Substitutions in a minibinder against a HicA family toxin

The target is a bacterial addiction module toxin of the HicA family, or possibly one domain of it.

Target sequence: MWSQLKNLTADELISALLKDGWRPDEASKSAIRGYIKSGSPNVRVTIHYHPKKTFGPNLLKALLADIGWAINDLKRLKLIK

Starting minibinder: PPPGFVTRILALLRERRITAEEARRIIDGASSSDLARGARALLRSPIGRSLSPAIRTRVRSAPRYFEAGDPHAKSDFLEILLAAAAE

In silico complex, binder last:
């Protein structure tokens, strides 16, 4: 899993969030990008965006847990095979 | 510094008693470990509990970036605090 994700960029992560029904929490071009997925309750995550940014294994694991993606979600979203 | 130092930075920014540049210098001078603890303490504080869900989520994200050694973590955290102060 990590070997397939080590080169995942912030742009690719955000694209996957949008495909998974997350929407921008506010219109902003800052590095601090909020995303919300409606539900009971609403879930919010924050991605610190910088061009070509990738994530180390511990940070990525924490972000994926916040988003709520397990291995099946990653396959569905084409982030892993 | 004590864990409340981040909460104090936010309070001082809201009261316009320090500038963004002064806040940047304090953040740059603090260790990533102290900043992560400070961000968590802010979330538990009365000021932190009054922040909007969007801002609280941004503050909650910061320890992860500090603990990862992310090179943008400190400048990103300043932007989070400035947004919180404007609220």
């Amino acid at each position: 899993m990590w070997s397939q994700l080590k080169n995942l960029t912030a742009d690719e992560l955000i694209s996957a969030l949008l495909k998974d029904g997350w929407r921008p929490d506010e219109a902003s071009k800052s590095a601090i990008r909020g995303y919300i997925k409606s539900g009971s309750p609403n879930v919010r995550v924050t991605i610190h965006y910088h061009p070509k940014k990738t994530f180390g294994p511990n940070l990525l694991k924490a972000l994926l847990a916040d988003i709520g993606w397990a291995i099946n979600d990653l396959k569905r979203l084409k982030l892993i095979k | 510094p004590p864990p409340g130092f981040v909460t104090r930075i936010l309070a001082l920014l809201r009261e316009r008693r320090i500038t963004a540049e002064e806040a940047r210098r304090i953040i740059d001078g603090a260790s990533s470990s102290d900043l992560a603890r400070g961000a968590r303490a802010l979330l538990r504080s009365p000021i932190g509990r009054s922040l909007s869900p969007a801002i609280r989520t941004r503050v909650r994200s910061a320890p992860r970036y500090f603990e990862a050694g992310d090179p943008h973590a400190k400048s990103d955290f300043l932007e989070i605090l400035l947004a919180a102060a404007a609220e």

All structures here are computed rather than measured, as is every verdict on whether binding rises, falls or holds.

The first mutant has leucine in place of Ser61 and asparagine in place of His72. Ser61, in binder helix 5, rests on the target's Thr46 and hydrogen-bonds to its His48, while His72, in helix 6, lies against its His50. Predicted binding is greatly reduced. The binder docks differently, with Leu61 against target Asp11, Glu12 and Ser15, and Asn72 against target Arg33. Leucine may be too bulky for the original site, but the two effects cannot be separated.

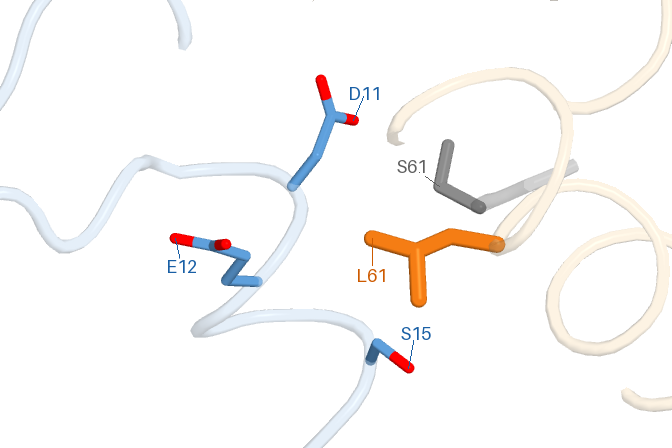
Leucine in place of Ser61 near target Asp11, Glu12 and Ser15, with the old binder laid onto the new pose (old side chain gray, new one orange, target residues blue). These views use one predicted model apiece and draw its polar contacts as dashes; only those that persist from model to model count as bonds in the text.

Next comes arginine in place of Tyr65, a helix 5 residue that contacts the target's His48, Lys53 and Leu59 and hydrogen-bonds to the His48 backbone. This yields a binder expected to grip far less firmly than the parent sequence. No reliable docking emerges. Arginine probably cannot reproduce the ring's flat packing, and it would bring positive charge near Lys53.

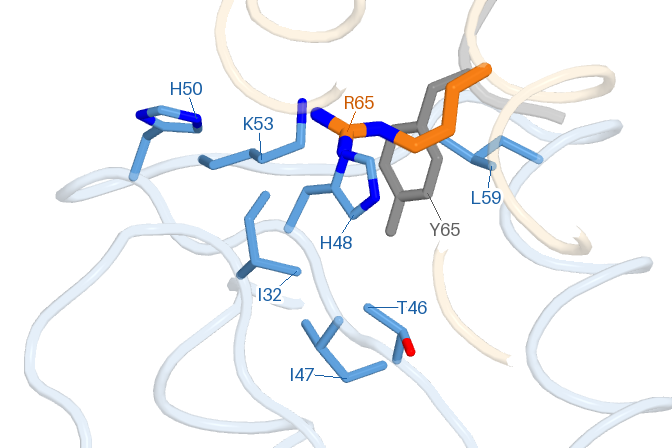
Arginine in place of Tyr65, laid onto the earlier pose near target His48, Lys53 and Leu59.

Another mutant pairs leucine in place of Arg60, which has no steady target contact, with phenylalanine in place of Tyr65, its helix 5 neighbor. On this prediction, binding would be much weaker. The complex has no dependable arrangement. Phenylalanine keeps the ring but lacks the hydroxyl, so losing the hydrogen bond to the target backbone is a plausible cause, though Leu60 could contribute.

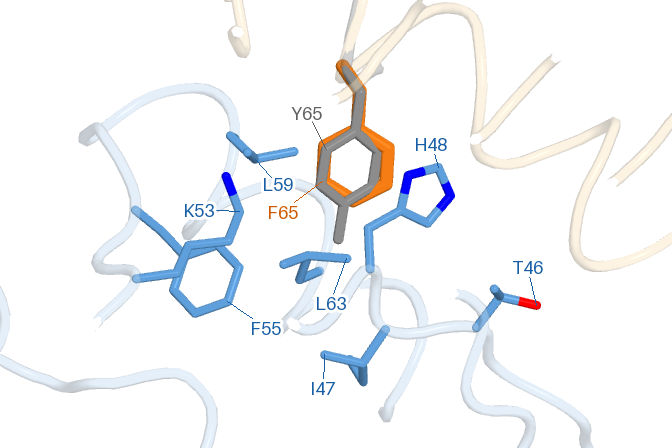
Phenylalanine in place of Tyr65, laid onto the earlier pose near target His48, Leu59 and Leu63.

Thr57, in binder helix 5, sits against Arg44 and Val45 on a target strand. With valine in place of Thr57, computed binding is about on par with the parent sequence. Valine touches the same two residues, and binder Glu79 picks up a hydrogen bond to the backbone of target Ala31. Valine and threonine have similar shapes, which suggests that the threonine hydroxyl adds little.

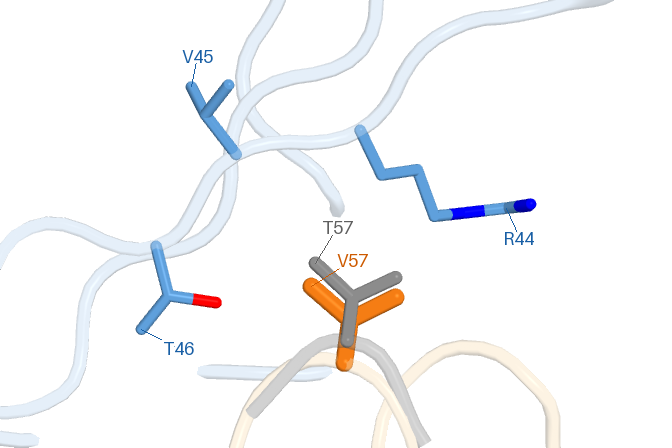
Valine in place of Thr57, beside target Arg44, Val45 and Thr46.

The next substitutions are asparagine in place of Ala54 (helix 5) and tryptophan in place of Glu79 (helix 6). Ala54 only grazes the target's Asp25 and Arg44, and Glu79 just brushes its Ile32. The predicted effect on binding is a large reduction. The binder's position becomes uncertain. Such faint contacts do not explain this, although either larger side chain might crowd the edge of the interface.

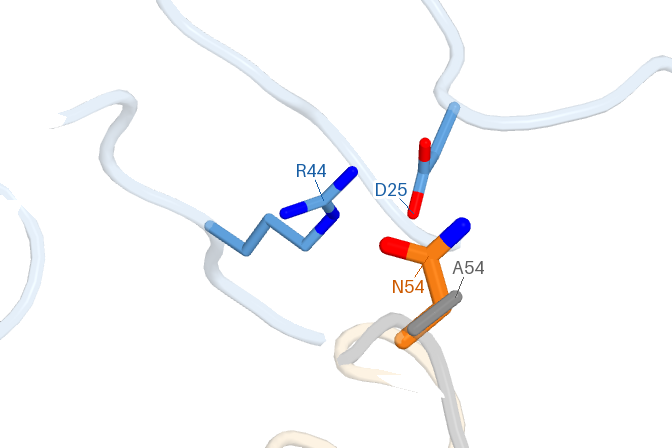
Asparagine in place of Ala54, laid onto the earlier pose near target Asp25 and Arg44.

One mutant carries tyrosine in place of both Arg64 and Ile80. Arg64, in helix 5, touches Ala62 and forms a salt bridge with Asp66 on a target helix, while Ile80, in helix 6, leans on target Ile32. Modelled binding drops sharply. No trustworthy complex results. Either rigid ring may be hard to accommodate, and neither can be blamed alone.

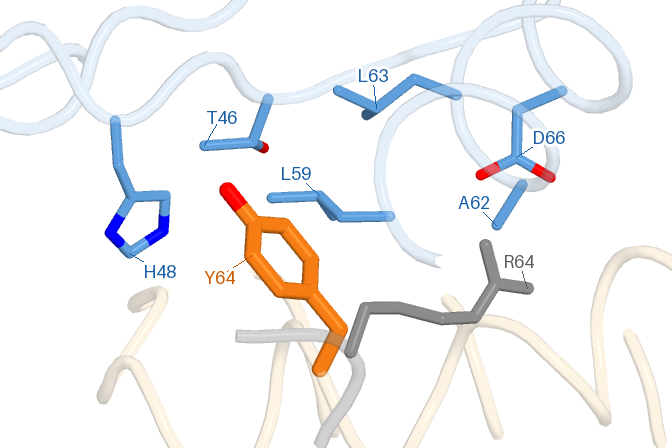
Tyrosine in place of Arg64, near target Leu59, Ala62, Leu63 and Asp66.

Asparagine in place of Arg64 changes only the residue that meets target Ala62 and Asp66. This gives a binder predicted to grip more firmly than the parent sequence. Asn64 keeps the Ala62 contact, and binder Arg60 takes over the salt bridge to Asp66, while binder Ser61 loses its contacts with target Thr46 and His48. A compact polar residue may let helix 5 settle more comfortably, though the contacts alone do not account for the gain. This mutant becomes the parent sequence.

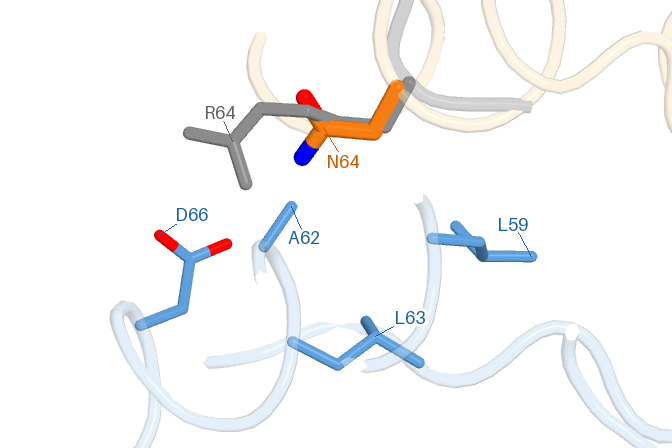
Asparagine in place of Arg64, near target Leu59, Ala62, Leu63 and Asp66.

Glutamate in place of Asp70 is then combined with leucine in place of Asp76. Asp70, in a binder loop, forms a salt bridge with target Lys53. Asp76, in helix 6, touches the target's Ile32 and His48 and hydrogen-bonds to His48 and His50. The calculation makes binding far weaker. It finds no convincing placement. Leucine cannot hydrogen-bond to the histidines, which seems the likelier cause, but the longer glutamate may also matter.

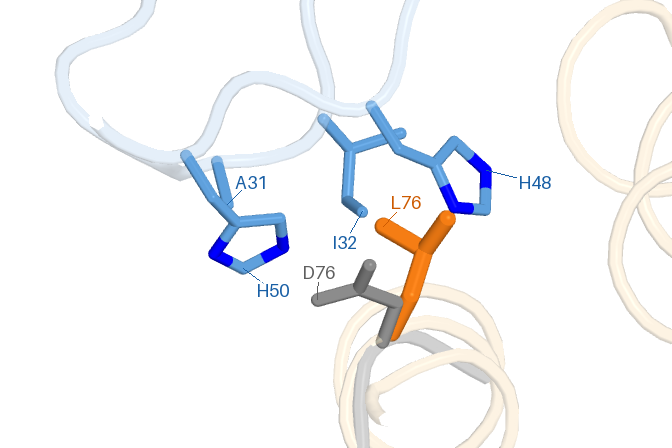
Leucine in place of Asp76, laid onto the earlier pose near target Ile32, His48 and His50.

With lysine in place of Ile80, the binder's helix 6 contact with target Ile32, predicted binding is far below that of the parent sequence. The docking is no longer well defined. A flexible, charged side chain is probably a poor partner for the nonpolar Ile32.

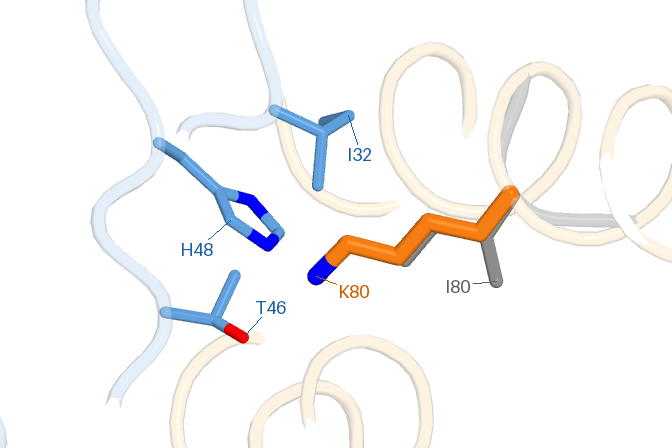
Lysine in place of Ile80, laid onto the earlier pose near target Ile32, Thr46 and His48.

The following mutant has asparagine in place of Thr57, which lies along target Arg44 and Val45. Judged against the parent sequence, the computed effect is an improvement. Asn57 gives up Val45, stays on Arg44 and hydrogen-bonds to target Thr46, while binder Tyr65 gains a hydrogen bond to the Thr46 backbone. The amide apparently reaches a polar partner that threonine and valine do not. Asn57 joins Asn64 in the parent sequence.

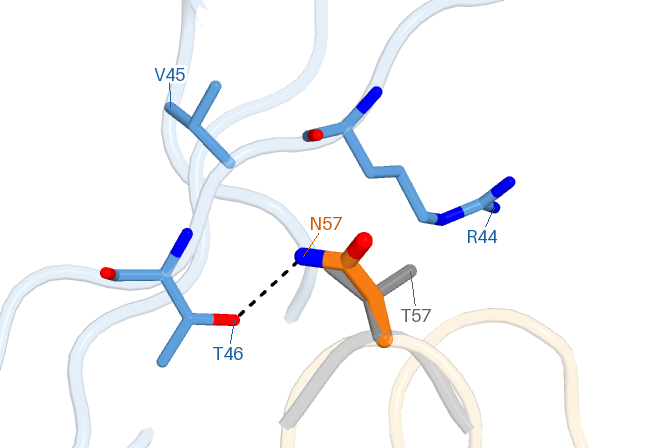
Asparagine in place of Thr57, beside target Arg44, Val45 and Thr46.

Serine in place of Asp76 shortens the binder residue that touches target Ile32 and hydrogen-bonds to His48 and His50. Predicted binding is heavily reduced. Ser76 retains only the Ile32 contact, and the binder shifts. Its Asp70 now bonds to His48, its Asn57 loses target Thr46, and its Arg58 leaves target Ile32 and Thr46 for the like-charged Arg44. Together with the leucine mutant, this suggests that a carboxylate engaging both histidines holds the binder in register.

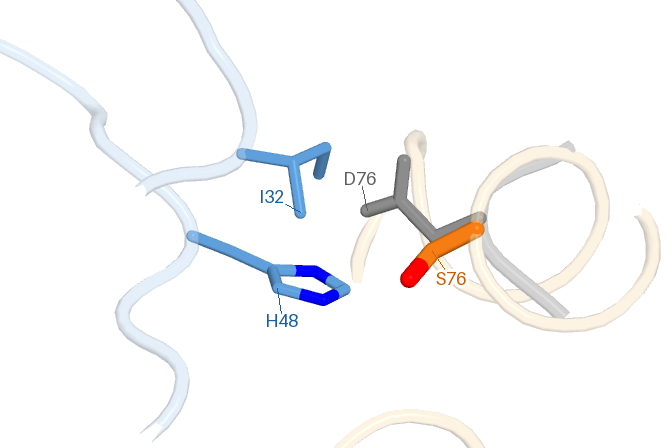
Serine in place of Asp76 near target Ile32 and His48, with the old binder laid onto the new pose.

Next, aspartate goes in place of both Pro71 and His72. In the parent sequence, the loop residue Pro71 touches target Lys53, and His72, in helix 6, touches target His50 and Lys53. The resulting binder is expected to hold the target more firmly. Asp71 hardly reaches Lys53, whereas Asp72 keeps the His50 contact and forms a salt bridge with Lys53. Added negative charge beside the lysine is a likely reason, though the credit belongs to the pair. Both are carried forward.

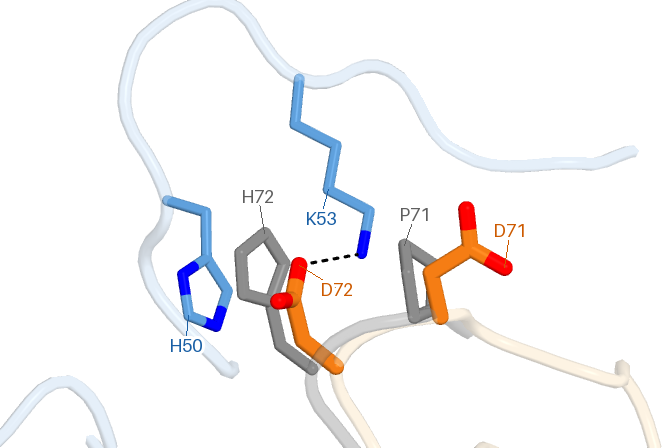
Aspartate in place of Pro71 and His72, near target His50 and Lys53.

Arg58, in binder helix 5, now lies across target Ile32 and Thr46. On this prediction, aspartate in place of Arg58 would make little difference to binding. Asp58 still touches Ile32 and hydrogen-bonds to Thr46. Binder Glu79 gains a bond to the backbone of target Ala31, and binder Tyr65 loses its bond to the Thr46 backbone. The gains and losses may cancel, and positive charge seems unnecessary here. The parent sequence keeps Arg58.

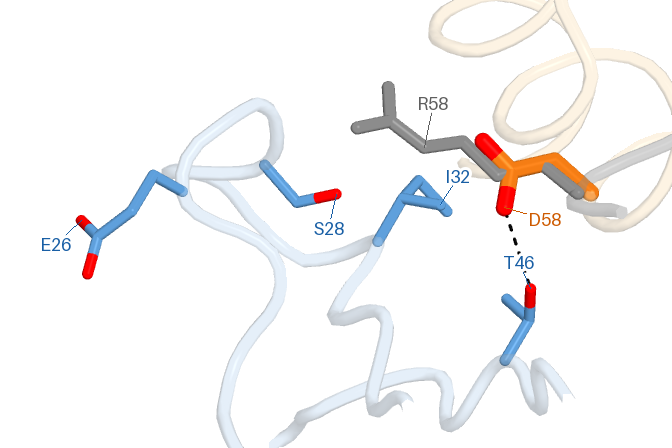
Aspartate in place of Arg58, near target Glu26, Ser28, Ile32 and Thr46.

Methionine in place of Arg60 replaces the helix 5 residue now paired with target Asp66. Modelled binding roughly matches that of the parent sequence. Met60 makes no lasting target contact. Binder Asn57 and Ser61 gain contacts along target Val45 and Thr46, while binder Arg58 and Tyr65 lose some with target Thr46 and, for Tyr65, Leu63. The salt bridge appears dispensable, so it is a doubtful explanation for the earlier gain with Asn64. Arg60 stays.

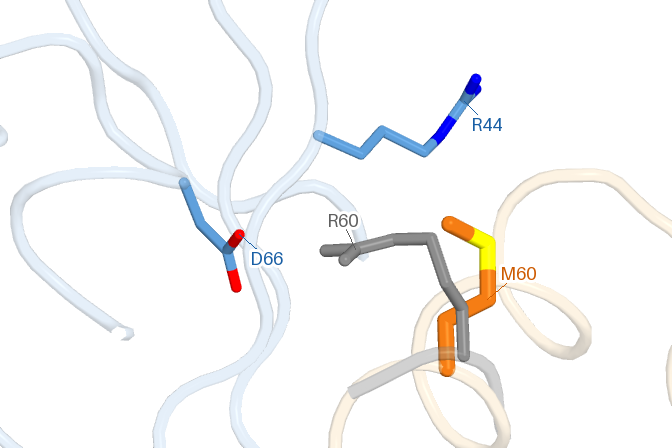
Methionine in place of Arg60, near target Arg44 and Asp66.

Another mutant has tryptophan in place of both Asn57, which touches target Arg44 and bonds to Thr46, and Ile80, which meets target Ile32. The predicted effect is a steep reduction in binding. Trp57 lies on target Val43 and Arg44 without the hydrogen bond, and Trp80 finds no stable partner. Binder Pro53 and Arg58 lose their contacts, while binder Tyr65 and Asp70 gain ones with target Thr46 and His48, respectively. One or both rings probably take up too much room.

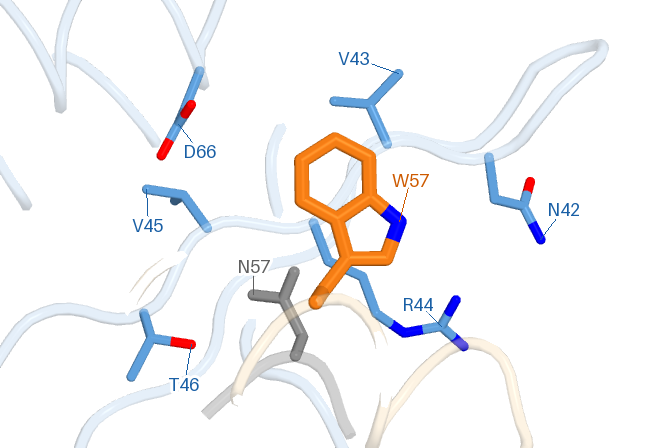
Tryptophan in place of Asn57, near target Val43, Arg44, Val45 and Thr46.

Valine in place of Asp72 alters the binder residue that touches target His50 and pairs with Lys53. Computed binding is greatly reduced. The binder slides, bringing Val72 onto target Ile32 and His48 and binder Arg58 close to the like-charged target Arg44, while binder Asn57 loses its bond to target Thr46. This suggests that the carboxylate helps fix the binder's position in a way that a nonpolar side chain cannot.

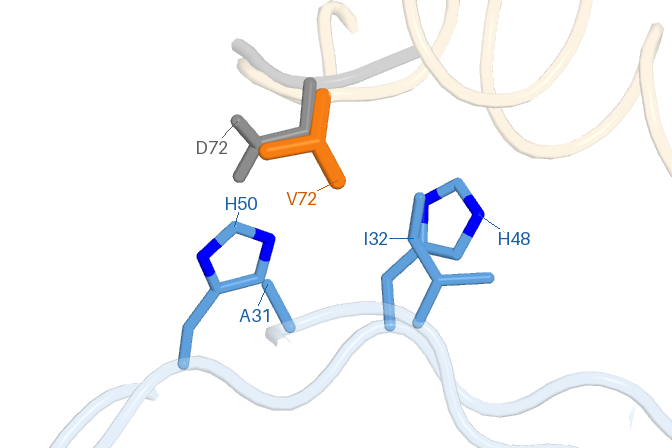
Valine in place of Asp72 near target Ile32, His48 and His50, with the old binder laid onto the new pose.

The best design overall carries Asn57, Asn64, Asp71 and Asp72. It is predicted to bind far better than the starting minibinder, with a confidently modelled interface in which Asn64 also hydrogen-bonds to target Asp66.

Final sequence: PPPGFVTRILALLRERRITAEEARRIIDGASSSDLARGARALLRSPIGRSLSPAIRNRVRSAPNYFEAGDDDAKSDFLEILLAAAAE

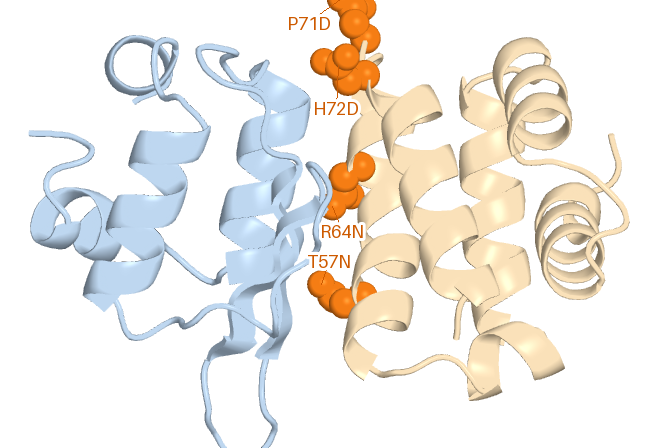
The final complex, with the target pale blue, the binder pale orange and the side chains that differ from the start as orange spheres.

For this target, the predictions favor an acidic binder patch facing its His48, His50 and Lys53, with Asp76 bonding to the histidines and Asp70 and Asp72 pairing with the lysine. They favor tyrosine at binder position 65, packed against the target's His48, Leu59 and Leu63 and bonded to its strand backbone, and a nonpolar isoleucine at 80 against its Ile32. Compact amides suit position 57, beside target Thr46, and position 64, beside target Ala62 and Asp66. Positions 58 and 60 look more tolerant, accepting aspartate and methionine, respectively.

The predictions argue against removing the carboxylate at binder position 72 or 76, or placing a positive charge at 65 or 80. Large aromatic rings at 57, 64, 79 and 80 also look risky, although each appears only alongside a second substitution.